# Designing a minibinder for an Actinomycetes oxidoreductase

The target was an NAD(P)H-dependent oxidoreductase from Actinomycetes.

Target sequence: MKIGVILGSTREGRIGESIAQWAYSQAKERETEVEYELIDLKEFDLPFFTGPVPPNSMEKKYSDPKVVAWSEKIDSLDGFIFVTAEYNRSIPAPFKNAFDTLASEWREKPVGFVGYGYGSGGNGSVTTWRTVVTPMKMDTVEQHVSISLRNELVDGEFVPADGQAVTLGTVLDKLEAAVSA

Starting binder: QEEISISELIRLILTDPYASKEELVRRKELLKTHIKETGKMTPEIEGALNILKNLIDAHDDPDGDDYYV

Computed backbone of the complex, before any changes:
Amino acid sequence: MKIGVILGSTREGRIGESIAQWAYSQAKERETEVEYELIDLKEFDLPFFTGPVPPNSMEKKYSDPKVVAWSEKIDSLDGFIFVTAEYNRSIPAPFKNAFDTLASEWREKPVGFVGYGYGSGGNGSVTTWRTVVTPMKMDTVEQHVSISLRNELVDGEFVPADGQAVTLGTVLDKLEAAVSA
Amino acid sequence: QEEISISELIRLILTDPYASKEELVRRKELLKTHIKETGKMTPEIEGALNILKNLIDAHDDPDGDDYYV
């Protein structure tokens, strides 16, 4: 069983890289049969989805090699952690596009969330994600991590507040149980 | 009168970030009352309190929501 930790930020100077690396390092240290992989969305360089048909109608037969690579990566995973910023109370456009580009690769797979923002703690983005994933019937872990960078930056570096590792542990416990069911 | 269960309260906190500051504070007080009555702090309750803290603080400093990180 394999869980992907998806770093959903693609912008220059992204703090999400350190947050995703922290989440991945916490996951890797667990005494579990479940394998974790850190997945950097930026490295896939996905085009905007402009296709004339819904992705489900493509039956995984995409023409763009970048979309093929993304499809094969997501299809290979049994569950996910979305490490997600909050832009305008919602999902950043590149991550939403990456999700919208595929269909059956996500279907019925469990997903947990690490939400972050400067003030809000990413809670709006996570709430939007919970709605967005429902057409794919993804099993959402009810607990999520909420990081407020107002309180969790030290000299420009992400330093998780006390309790964040415990909350992440709860998310990972439930996610590991869901992939093994 | 129907009272909200602790499980339903936590679910609302996790899924309804757009509640008014007054409602967020009410949810926080309900969690604190539950902790006092049961003597129990679970990881689920701790996570929910952190979410409420972040949401309440954002009402007090809305300029923070303008930062893309």

Every structure and binding outcome here was computed rather than measured.

## Trial 1: Y18F+E46Y

Predicted binding strength was higher for Y18F+E46Y than for the starting binder. In a binder loop, Phe18 gave up tyrosine's hydrogen bond to the backbone of target Arg89, but packed against that residue and Gly124. On helix 3, Tyr46 rested on target Gly163, which glutamate had only grazed. Added packing may explain the gain, and this variant became the parent sequence.

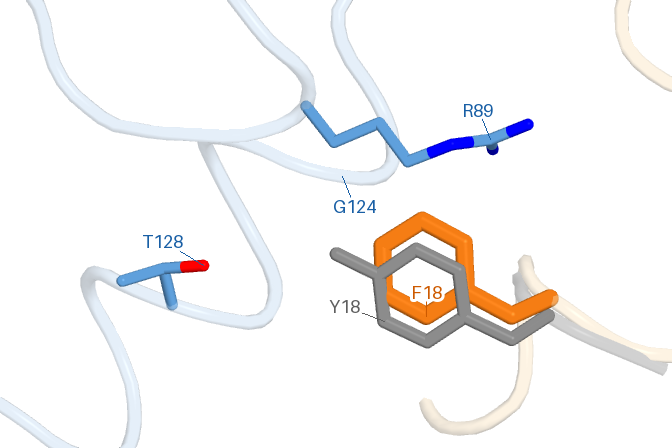
Y18F near target Arg89, Gly124 and Thr128, with the old side chain gray, the new one orange and target residues blue. In every panel, a dashed line is a polar contact in that particular model; the text goes by what most predictions agree on, which may be fewer bonds.

## Trial 2: K53L+Y67E

When K53L+Y67E was introduced into the parent sequence, modelled binding declined. Leu53 lost lysine's faint contact with target Asn151. Glu67 hardly reached target Tyr118, where tyrosine had packed, so losing the aromatic ring was a plausible cost.

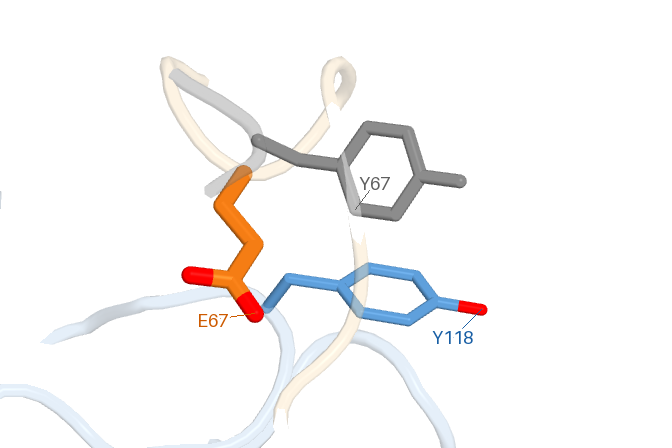
Y67E beside target Tyr118.

## Trial 3: N50I+Y68D

Following N50I+Y68D, the target was predicted to be bound far worse than by the parent sequence. Ile50 traded a hydrogen bond to the backbone of target Ser146 for packing against Gly163 and Gln164. In the binder's tail, Asp68 kept a backbone hydrogen bond to target Arg11, but lost tyrosine's packing on Tyr87 and hydrogen bond to Asn88. Either substitution could have hurt.

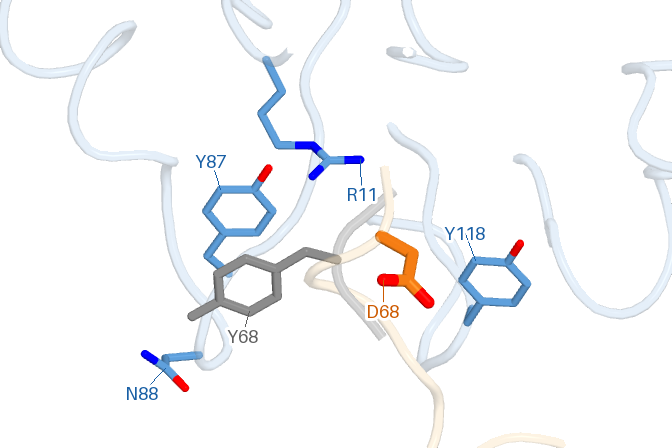
Y68D with target Arg11, Tyr87, Asn88 and Tyr118.

## Trial 4: T15D+L55M

Set against the parent sequence, T15D+L55M was far inferior in computed binding. Asp15 only brushed target Thr127 and Arg130, and Met55 packed on target Asn123 as leucine had. These small changes did not explain the drop, although binder residues 44, 51 and 54 also lost packing.

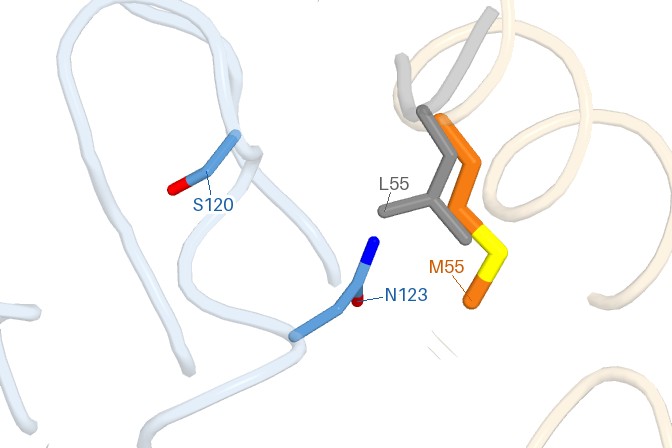
L55M near target Ser120 and Asn123.

## Trial 5: I6L+L14N

I6L+L14N was predicted to bind far more tightly than the parent sequence. Neither residue at binder position 6 made lasting target contact. On helix 1, Asn14 preserved leucine's packing against target Glu142 and Gln143 and added a hydrogen bond to the His144 backbone. Binder Arg11, Thr15 and Phe18 also gained packing.

A short amide suits exposed backbone, making Asn14 the likelier contributor, though it was not tested alone. Both substitutions joined the parent sequence.

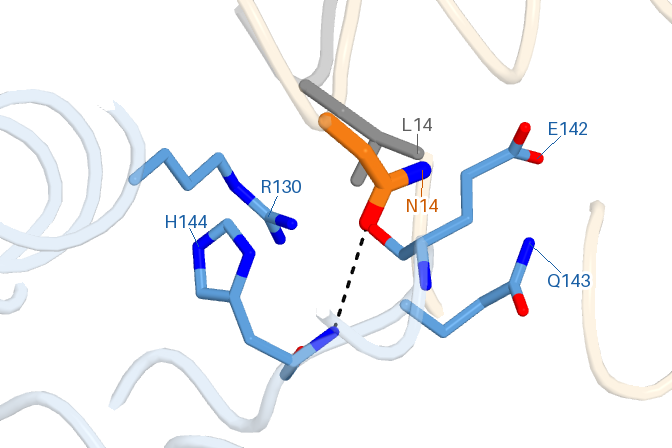
L14N with target Arg130, Glu142, Gln143 and His144.

## Trial 6: F18W+I51E

Predicted binding strength was far lower for F18W+I51E than for the parent sequence. Trp18 still touched target Arg89 and Gly124, but no longer Asn123. Glu51 replaced isoleucine's packing on target His144 with hydrogen bonds to Asn123, His144 and Ser146. Those bonds may not have repaid the cost of stripping water from a charged group.

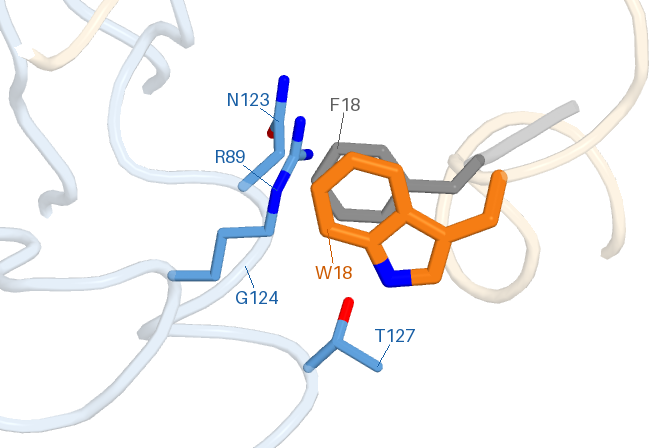
F18W with target Arg89, Asn123, Gly124 and Thr127.

## Trial 7: N14L+Y68I

When N14L+Y68I was introduced, modelled binding fell far below that of the parent sequence. Restoring Leu14 removed the hydrogen bond to the backbone of target His144. Ile68 retained contact with target Arg11 and Tyr87 but could not bond to Asn88. Both positions had lost a polar partner, which greasy side chains apparently could not replace.

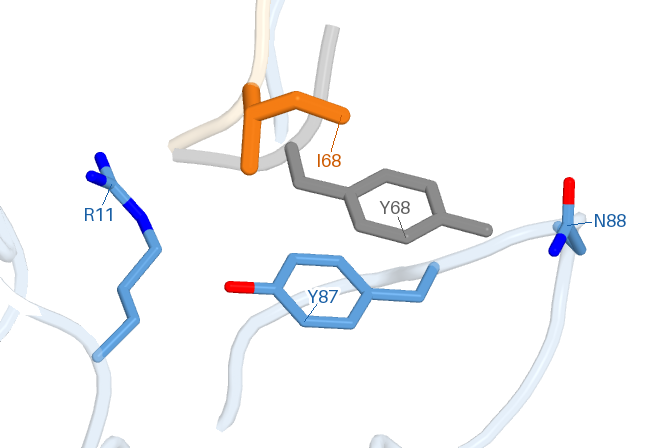
Y68I with target Arg11, Tyr87 and Asn88.

## Trial 8: N14Y+Y68D

Following N14Y+Y68D, the target was expected to be bound worse than by the parent sequence. Tyr14 lay against target Glu142, Gln143 and His144 without asparagine's hydrogen bond, and Asp68 again held only target Arg11. Binder Asp66 also came near target Glu86, a potentially repulsive pairing.

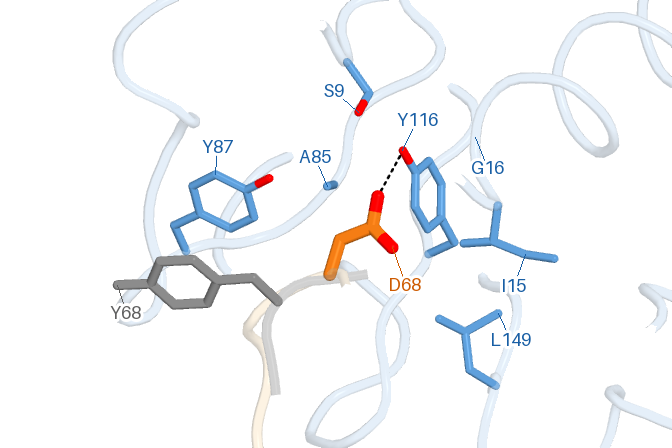
Y68D with target residues including Ile15, Tyr87, Tyr116 and Leu149.

## Trial 9: N14T+D61E

Compared with the parent sequence, N14T+D61E was inferior in computed binding. Thr14 packed only on target His144, perhaps being too short to bond as asparagine had. Glu61 kept the salt bridge to target Arg150 and added packing there, which made position 14 the stronger suspect.

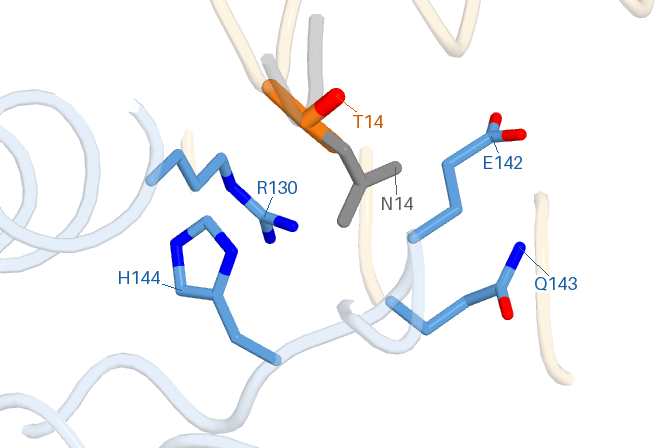
N14T with target Arg130, Glu142, Gln143 and His144.

## Trial 10: P43A+N50F

P43A+N50F was predicted to bind far more loosely than the parent sequence. Ala43 barely reached target Val166, where proline had packed. Phe50 lay against target Ala161, Gly163 and Gln164 but, like Ile50 earlier, gave up the bond to the Ser146 backbone. Extra hydrophobic contact seemed a poor exchange for pairing with that strand.

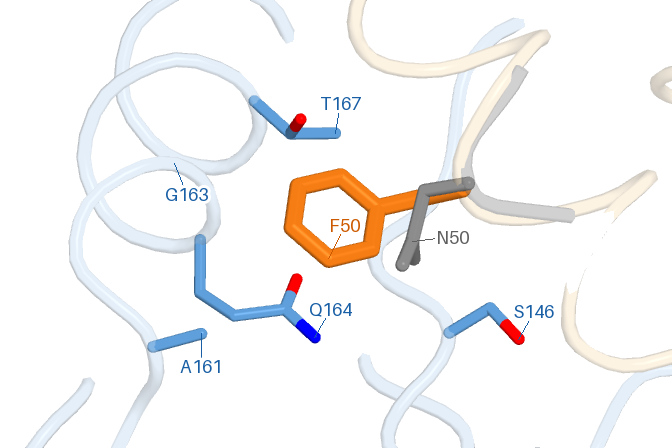
N50F with target Ser146, Ala161, Gly163 and Gln164.

## Trial 11: E44D+Y46Q

Predicted binding strength for E44D+Y46Q was about level with the parent sequence. The shorter Asp44 lost glutamate's salt bridge to target Lys174 and packing on Thr170, but gained a hydrogen bond to Gln143. Gln46 only skimmed target Gly163 and Val166. Either the new bond compensated or the lost contacts mattered little. The parent sequence was retained.

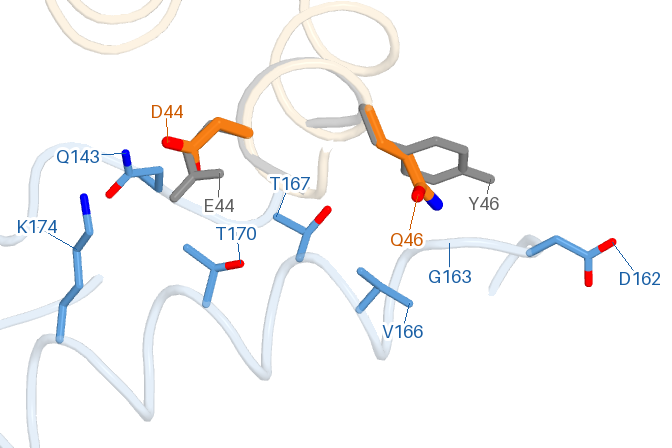
E44D and Y46Q with target residues including Gln143, Gly163, Val166 and Lys174.

## Trial 12: R11L+Y68F

When R11L+Y68F was introduced into the parent sequence, modelled binding declined. Binder Leu11 packed on target Glu142 as arginine had, but offered that acid no positive charge. Phe68 packed against target Tyr87 and Asn88 while losing the hydrogen bonds to Asn88 and target Arg11. This suggested a role for tyrosine's hydroxyl, though R11L could also have contributed.

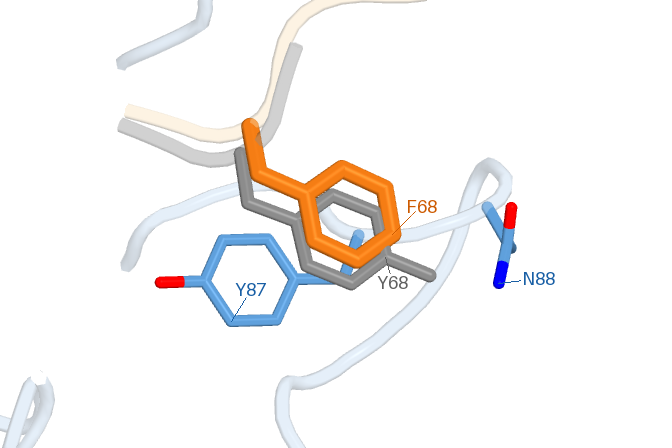
Y68F beside target Tyr87 and Asn88.

## Trial 13: N14R+F18D

Following N14R+F18D, the target was predicted to be bound far worse than by the parent sequence. Arg14 formed a salt bridge with target Glu142 and bonded to its backbone instead of that of His144. Asp18 formed a salt bridge with target Arg89 but abandoned phenylalanine's packing. Complementary charges apparently could not make up for the contacts they displaced.

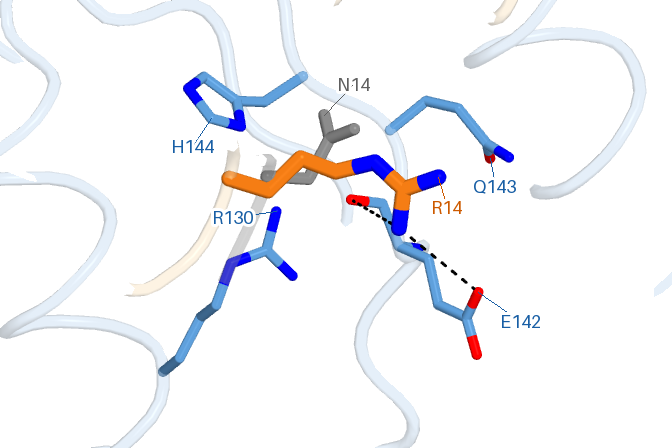
N14R with target Arg130, Glu142, Gln143 and His144.

## Trial 14: Y46E+L55R

Set against the parent sequence, Y46E+L55R was far inferior in computed binding. Glu46 lost tyrosine's close fit on target Gly163. Arg55 still packed on target Asn123, but binder Phe18 lost contact with that residue and Arg89. Since losing Tyr46 had been tolerated in trial 11, the long, charged Arg55 may have been the greater problem.

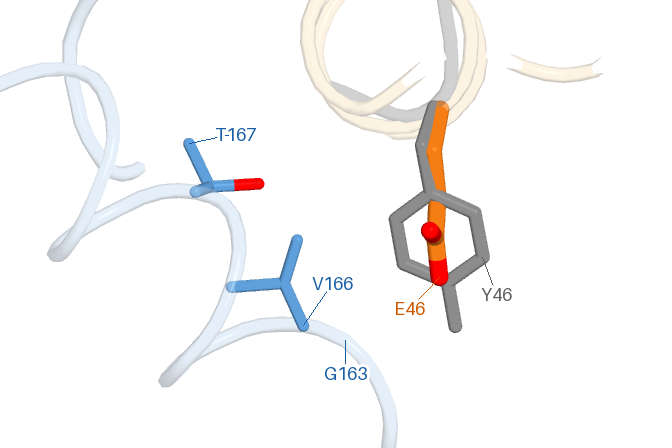
Y46E near target Gly163, Val166 and Thr167.

## Trial 15: I10H+Y46N

I10H+Y46N was predicted to bind more loosely than the parent sequence. His10 packed on target Glu142, which isoleucine had only brushed, while Asn46 scarcely met target Gly163. Binder Arg11 and Asn14 lost their packing on Glu142, and Asn14 made new contacts nearby, so histidine may have unsettled its neighbors.

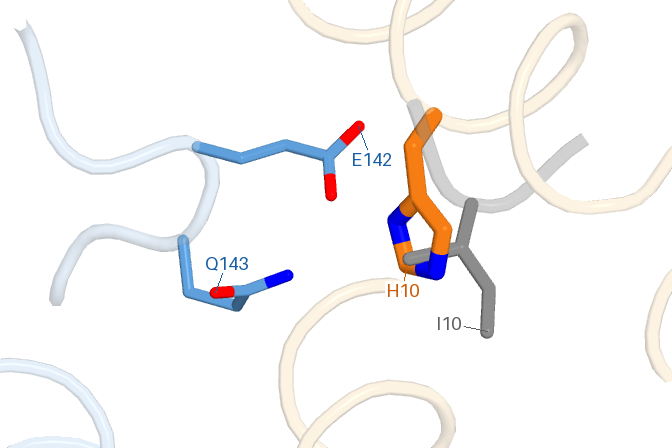
I10H beside target Glu142 and Gln143.

## The final design

The best design came from trial 5 and carried I6L+L14N+Y18F+E46Y. It had a confidently modelled interface and was predicted to bind far better than the starting binder.

Final binder: QEEISLSELIRLINTDPFASKEELVRRKELLKTHIKETGKMTPEIYGALNILKNLIDAHDDPDGDDYYV

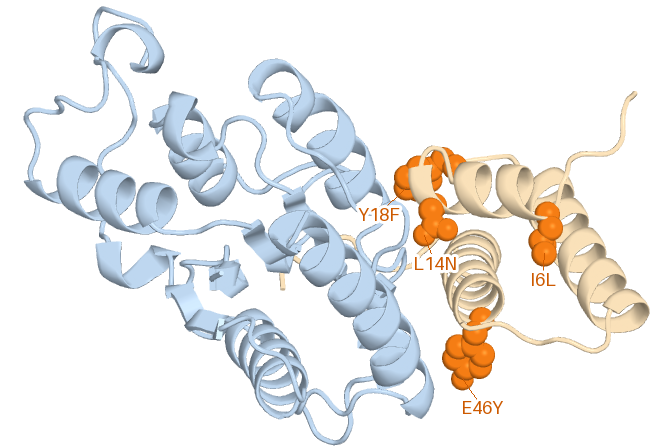
The final complex, with the target pale blue, the binder pale orange and side chains that differ from the start as orange spheres.

## What this target wants from a binder

Substitutions came in pairs, so individual preferences remain inferences. The predictions favored short amides facing target backbone: binder Asn14 at His144 and Asn50 at Ser146. The unchanged Asn54 also bonded to Ser146. In the tail, they favored Tyr68, which combined packing on target Tyr87 with a hydrogen bond to Asn88. Its untested neighbor Val69 packed against target Ile15, Tyr116, Gly117 and Leu149.

The favored design also placed moderately sized hydrophobic groups on the target: Phe18 on Arg89, Asn123 and Gly124, Ile51 on His144, and Leu55 on Asn123. Binder Asp61 paired with target Arg150, while positions 44 and 46 allowed some variation.

The predictions argued against replacing Asn14, Asn50 or Tyr68, enlarging Phe18, or putting charges at binder positions 18, 51 and 55, even where a new salt bridge or hydrogen bond formed.